Designing a minibinder against an AraC family regulator

The target is an AraC family transcriptional regulator from a Bacteroidota bacterium, or possibly one domain of it.

Target sequence: MNYSMNEYKTIYLQDMLCNCCKRLLQMLLKEDNIEYIKVDMGTIVFSLDVDNETINTFLKKNKFKQIEDKNKIIVEQIKIAVIELVHYANNNNSIIRNSDYLMEKIGKSYQQLSNIFSEHEDQTLEKFIIAHKIEKSKRLLIQNELTLSEIAFQMGYSSVQYLSNQFKKTTGQTVSEFKKMENPNIKALDEI

The site is a largely helical surface with neighbouring loops, where nonpolar side chains lie among charged ones. The starting binder has 87 residues and faces it with three helices.

Starting binder: GDDDDDDFISQIRRKAFNVYDFAEQMEGSDNINLLEQAIKKLKEAIKFLEKQIDKSDNKELLEKIIRLLKYQLKEVEERLEEVKEEQ

Predicted structure:
């Protein structure tokens, strides 16, 4: 078996879970003529040819903080995977159970992921996933292209009533109240 | 010290990115009110950052963040004009 994973290193950055962050990283890396394999939300993948001093100088110059703790990296991977599944699912209507996706993506049992998440975050993994689904529901409501029933189905809720109950429980507002707001409260993805 | 300035820059960066994300989400809307709110937030964030450049050792980083906010501002302003023409 050939283990070519030694040819890459992945850097996880604190507080960089946004599309703007990806664009900023790309601009900065290009300006410094630092080659990279991939830049994505909260991550940079380098070839092993790029030495650690170059990477560390880049991070310090631009005031980025690398996540180095093994368990905090797993938490960041969980957050990235949930955001991908809920907000940016380009797969066919990600009907895959959240637990199955997370286990497949990260390679740990759901119980392990849940335990690690709870030890490092002020909420459970399940509450975090629900918060993201409700935040996506807000965004879909603003776009006003889907019925509430279609939003419930897309978010994996068994009914409109279940979505409505969780929406009120999570936001403190009914769906109707939210839709009437002049200044809707939309959270950034790294605020959840 | 350097640590205090790093924390301040990180907080400013996070707040600017939150405004960018808000505006990006509103760009998908055809609601003039929401588009105008996004424009207002972007302009306020840009103005705030421009004042911080004069006081900061991190001028180049803040200039790039401002450039990203201005790009998003242009996108939302173009979307607003598009929506107004449709109405």
């Amino acid at each position: 078996m050939n283990y070519s994973m030694n040819e890459y290193k992945t850097i996880y950055l604190q507080d960089m879970l946004c599309n703007c962050c990806k664009r900023l990283l790309q601009m900065l890396l290009k300006e410094d003529n630092i080659e990279y394999i991939k830049v994505d939300m909260g991550t940079i993948v380098f070839s092993l040819d790029v030495d650690n001093e170059t990477i560390n100088t880049f991070l310090k110059k631009n005031k980025f903080k690398q996540i180095e703790d093994k368990n905090k990296i797993i938490v960041e991977q969980i957050k990235i995977a949930v955001i991908e599944l809920v907000h940016y699912a380009n797969n066919n209507n990600s009907i895959i159970r959240n637990s199955d996706y997370l286990m497949e993506k990260i390679g740990k049992s759901y119980q392990q992921l849940s335990n690690i998440f709870s030890e490092h975050e002020d909420q459970t993994l399940e509450k975090f996933i629900i918060a993201h689904k409700i935040e996506k529901s807000k965004r879909l409501l603003i776009q006003n292209e889907l019925t509430l029933s279609e939003i419930a189905f897309q978010m994996g809720y068994s009914s409109v009533q279940y979505l409505s109950n969780q929406f009120k429980k999570t936001t403190g507002q009914t769906v109707s109240e939210f839709k009437k707001m002049e200044n809707p409260n939309i959270k950034a993805l790294d605020e959840i | 010290g350097d640590d205090d300035d790093d924390d301040f820059i990180s907080q400013i960066r996070r707040k600017a990115f939150n405004v960018y994300d808000f505006a990006e989400q509103m760009e998908g809307s055809d609601n003039i009110n929401l588009l105008e709110q996004a424009i207002k937030k972007l302009k306020e964030a840009i103005k705030f950052l421009e004042k911080q450049i004069d006081k900061s050792d991190n001028k180049e980083l803040l200039e790039k963040i401002i450039r990203l906010l201005k790009y998003q501002l242009k996108e939302v302003e173009e979307r607003l004009e598009e929506v107004k023409e449709e109405q």

Every structure and outcome here is a computed prediction, untested by experiment. Each round makes one or more swaps in the template, meaning the best design so far. Swaps always refer to binder residues.

1. What happens when F17W, Y20F and M26H in helix 1 join L61F in helix 3? The variant is expected to be a much weaker binder. In the template, F17 nestles among the target's M16, C18, C20, C21 and L24, while the other three positions meet target C20, I142 and L24, respectively. Larger rings at 17 and 61 might crowd the site, but the variant cannot be placed reliably, so the cause stays open.

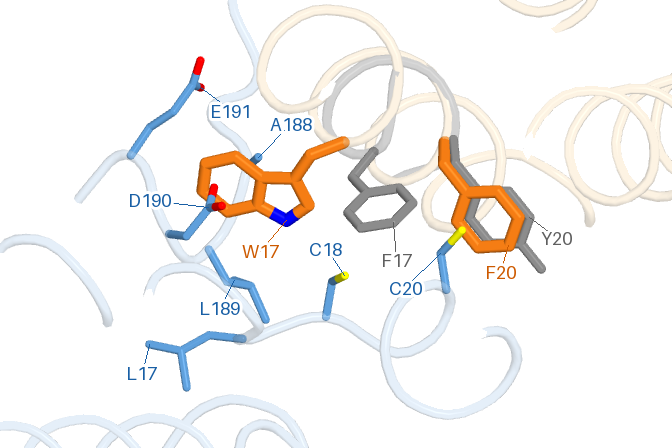
F17W and Y20F, overlaid on the earlier design's pose near target C18, C20 and A188, with old side chains gray, new ones orange and target residues blue. Dashes in these pictures mark polar contacts in a single prediction; a bond that most other predictions lack is treated as absent in the text.

2. How does L68F, in helix 3, fare alone? A weaker binder is expected. Leucine lies against the target's C20, L24 and M27, and phenylalanine keeps these neighbours while adding R23. The contacts do not explain the loss, though a rigid ring may fit this surface less comfortably than leucine.

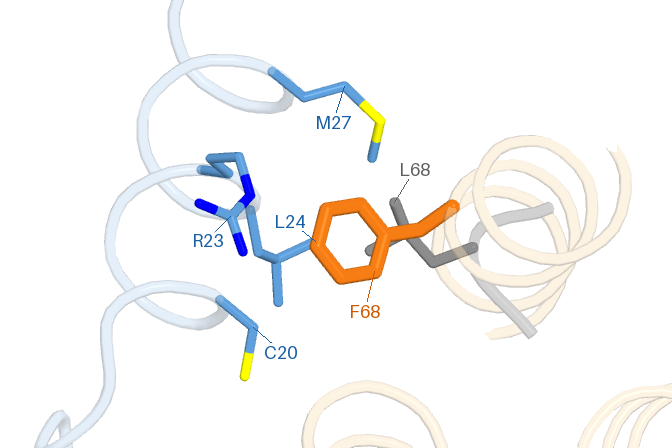
L68F beside target C20, R23, L24 and M27.

3. What comes of F17L and N18Y in helix 1, with L61R and Y71F in helix 3? This combination is expected to bind much more weakly. The binder's L17 retains only target C21 and L24, and its Y18 trades A188 and E191 for neighbours including D15 and D190. Its R61 leaves target L24 and brings a positive charge near target K61, while F71 makes no lasting contact. The whole binder moves, and Q25 and M26 lose target R139 and I142. Charge repulsion and lost nonpolar contact could both contribute.

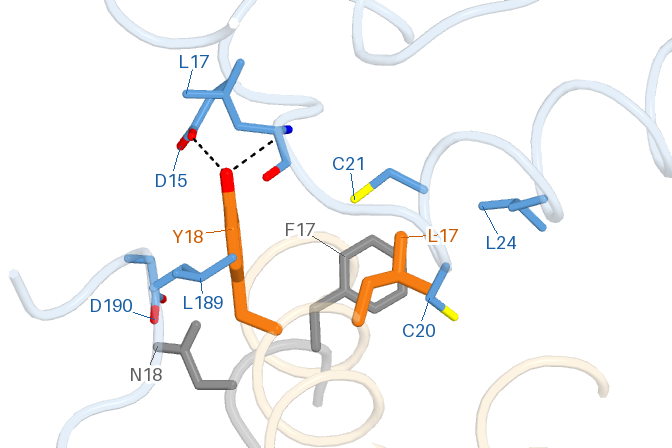
N18Y and F17L near target D15, L17, C21 and L24.

4. What does K64T do in helix 3? It is expected to give a stronger binder, and it becomes the template. Lysine lay along the target's M27 and L28 and formed a salt bridge with E31. Threonine keeps the first two, adds L24 and hydrogen bonds to E31. Its methyl and hydroxyl groups probably suit this border between nonpolar and acidic surface.

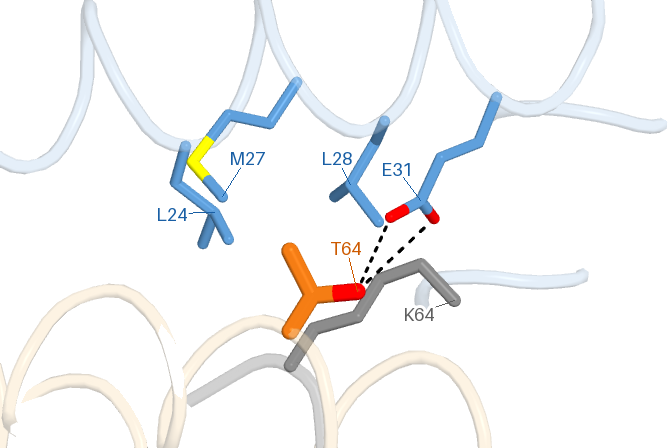
K64T with target L24, M27, L28 and E31.

5. Where do R14Y and F22Y in helix 1, L34A in helix 2 and L68F lead? The expectation is a much weaker binder. The binder settles differently, with Y14 resting on target D15 and L17 where arginine had salt bridges to D15 and D190. Y22 reaches target R139 and I142, A34 exchanges P184 for I142, and F68 keeps leucine's partners. L68F was already unfavorable alone, but its share here is unknown.

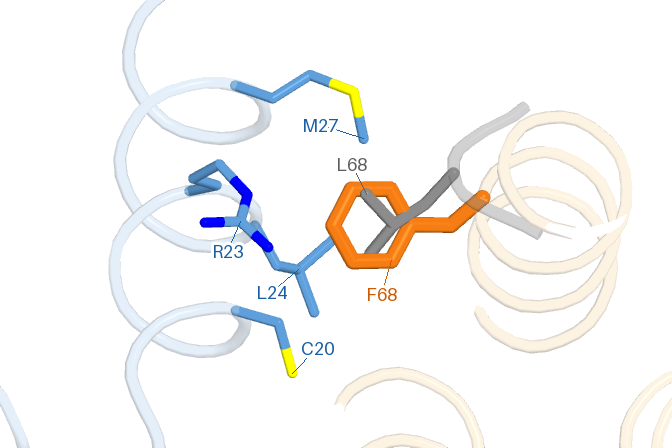
L68F near target C20, R23, L24 and M27.

6. What follows from D7E and F22P in helix 1, Q37M in helix 2 and L61Y in helix 3? The result is expected to be a weaker binder. L61 fitted against the target's L24, L28 and N62, whereas tyrosine only grazes L24 and N62. M37 loses a hydrogen bond to target N183, and E7 finds no lasting partner. P22 contacts target I186, but proline lacks the backbone NH that helps hold a helix together. Any of these could contribute.

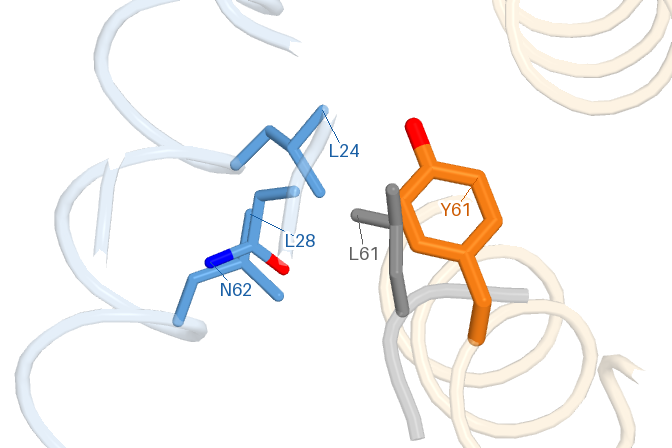
L61Y beside target L24, L28 and N62.

7. Does I9Q, in helix 1, make a difference? It does, leaving what is expected to be a weaker binder. Both side chains touch the target's K63, although elsewhere the binder's N58 loses K63 and R14 loses its salt bridge to target D15. Isoleucine may be a better match for the hydrocarbon stem of that lysine.

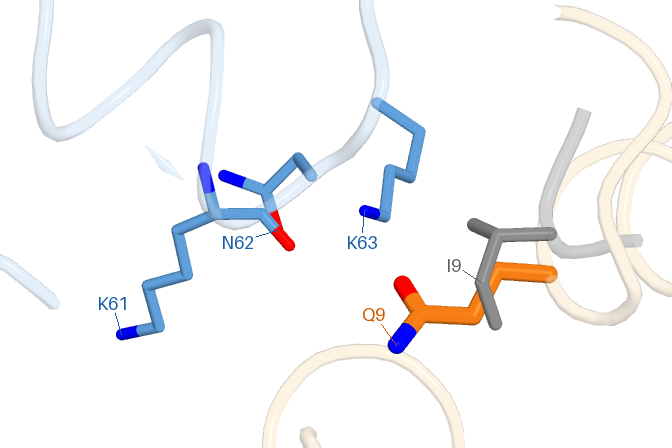
I9Q near target K61, N62 and K63.

8. What about Q25V, also in helix 1? A stronger binder is expected, and this swap is carried into the template. Glutamine rested only on the target's R139, while valine also reaches I142 and I186. A compact nonpolar group plausibly fits better between two isoleucines and an arginine's stem than a polar amide does.

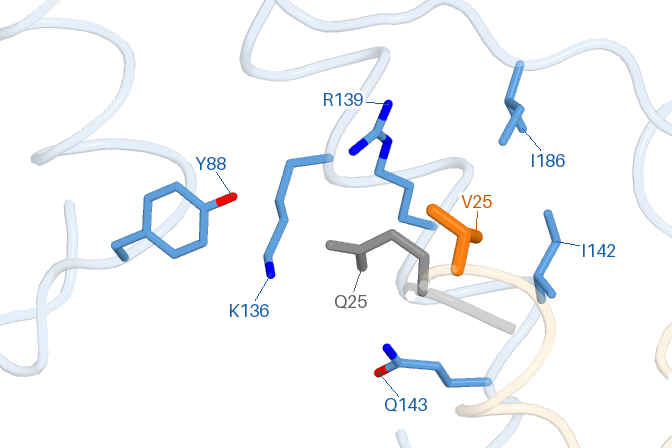
Q25V among target residues including R139, I142 and I186.

9. What is the effect of D6Y, near the start of helix 1? Expected binding is about the same, so the template stays. Aspartate formed a salt bridge with the target's K63, and tyrosine instead lies against K63 and K65. Contact with the lysine stems may make up for the lost charge pair.

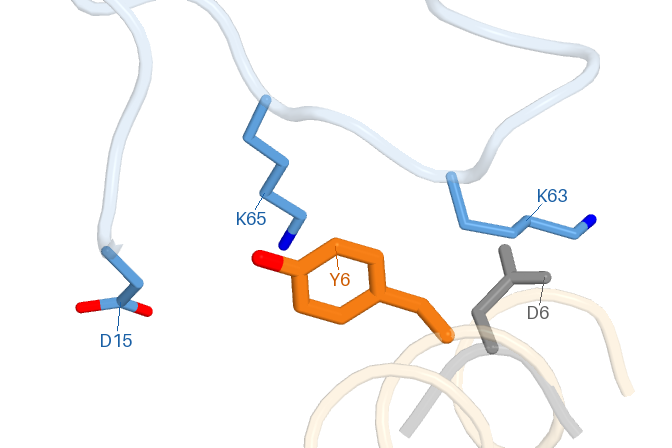
D6Y near target D15, K63 and K65.

10. How do F17H and E24M in helix 1 combine with E60S and L68F in helix 3? Together they are expected to make a much weaker binder. H17 loses the target's C18 and C20, M24 has no consistent partner, and F68 adds C20. S60 removes a charge near target E31 and D32, but also a salt bridge to K61. The binder's L61, T64 and I65 all lose target L24, so a loosened hold on that leucine is one possible explanation.

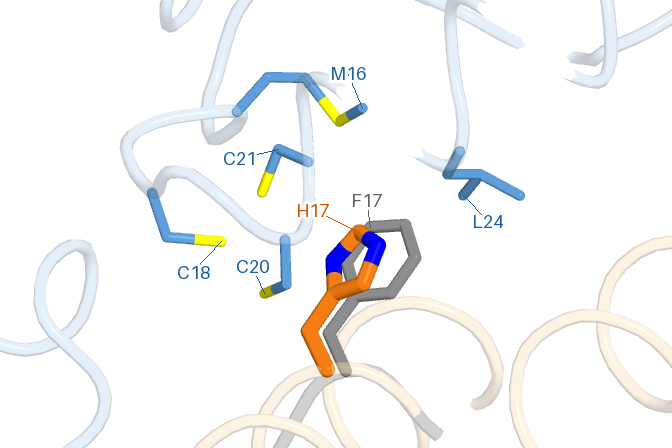
F17H with target M16, C18, C20, C21 and L24.

11. What if R13L, D21T and G28E in helix 1 accompany L34K in helix 2? No real change in binding is expected, and none is kept. L13 gives up hydrogen bonds to the target backbone at N62 and K63, and T21 exchanges a salt bridge with target R139 for contact with A188. E28 meets target Q143, while K34 keeps P184 and hydrogen bonds to the backbone of K179 and M181. Gains and losses may cancel.

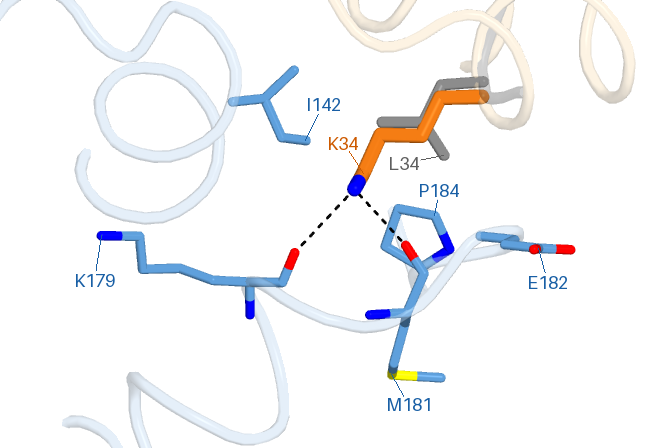
L34K near target K179, M181, E182 and P184.

12. How does Y71E, in helix 3, turn out? It is expected to bind about as well as the template, which stands. Tyrosine only brushed the target's R23, and glutamate forms a salt bridge with it, while the binder's L68 loses target L24. A charge pair at the edge of an interface often gains little, since water competes for both partners.

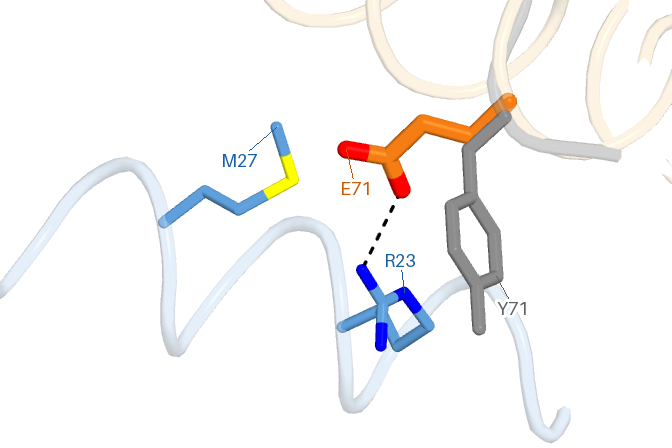
Y71E beside target R23 and M27.

13. What does Q37L change in helix 2? Expected strength stays level, and the template keeps glutamine. That side chain hydrogen bonded to the target's N183 and the backbone of E182, whereas leucine simply leans on N183. Those bonds therefore appear dispensable.

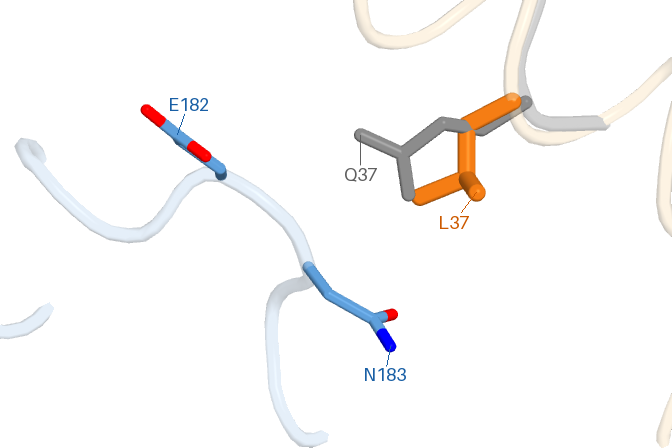
Q37L with target E182 and N183.

14. And N58M, in the loop before helix 3? This is expected to be an equally good binder, and it is not adopted. Methionine keeps asparagine's contact with the target's K63 but drops its hydrogen bond to the backbone of K61, which seems to matter little.

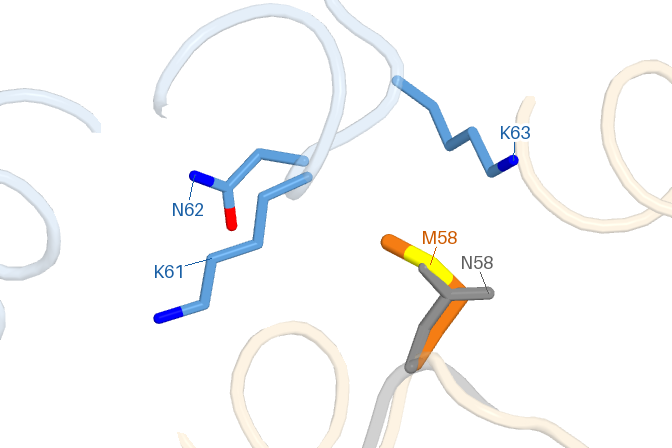
N58M near target K61, N62 and K63.

15. What results from A16V and F17K in helix 1, Q37L in helix 2 and I65M in helix 3? The variant is expected to be a stronger binder, and all four swaps enter the template. K17 keeps the target's C18 and C21, gives up M16, C20 and L24, reaches A188 and forms a salt bridge with D190. V16 skims target C20, L37 again leans on N183, and M65 keeps isoleucine's contact with L24. Lysine's hydrocarbon stem and charged tip could suit this mixed patch, but no swap can be credited separately, and Q37L alone was neutral.

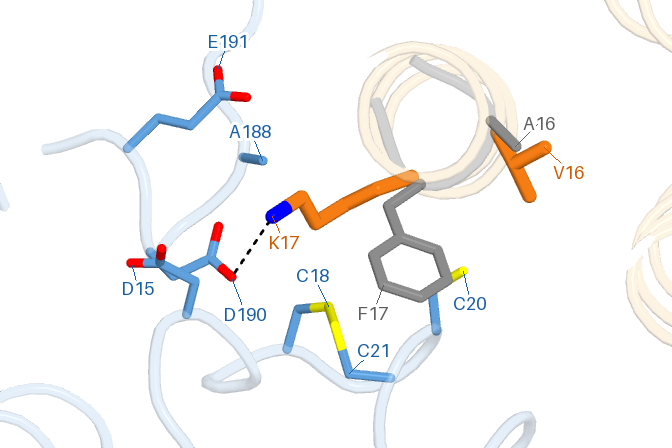
F17K and A16V near target C18, C20, C21, A188 and D190.

The best design overall combines A16V, F17K, Q25V, Q37L, K64T and I65M. It is expected to be a much stronger binder than the starting design, and its interface is predicted with confidence.

Final binder: GDDDDDDFISQIRRKVKNVYDFAEVMEGSDNINLLELAIKKLKEAIKFLEKQIDKSDNKELLETMIRLLKYQLKEVEERLEEVKEEQ

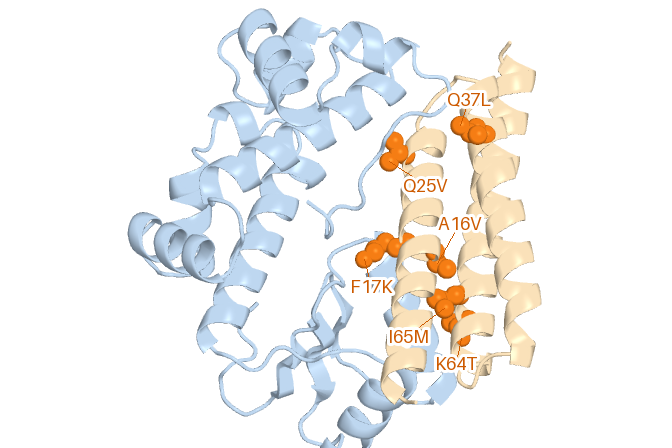
The final complex, with the target pale blue, the binder pale orange and side chains that differ from the start as orange spheres.

The predictions favor covering two nonpolar patches on this target. Around its L24, M27 and L28, they favor threonine at binder position 64, which also hydrogen bonds to E31, flanked by aliphatic side chains at 61, 65 and 68. At its I142 and I186, they favor valine at binder position 25. Single swaps support T64, V25 and L68, as well as I9 against target K63. Lysine at binder position 17, reaching target D190, is favored only as part of a combination.

The predictions argue against phenylalanine at binder position 68 and glutamine at 9. They also suggest caution with rings or arginine at 61, and tryptophan, leucine or histidine at 17, though these were tried only alongside other swaps. Binder positions 6, 37, 58 and 71 tolerate change, and the salt bridge added from 71 brings no predicted gain.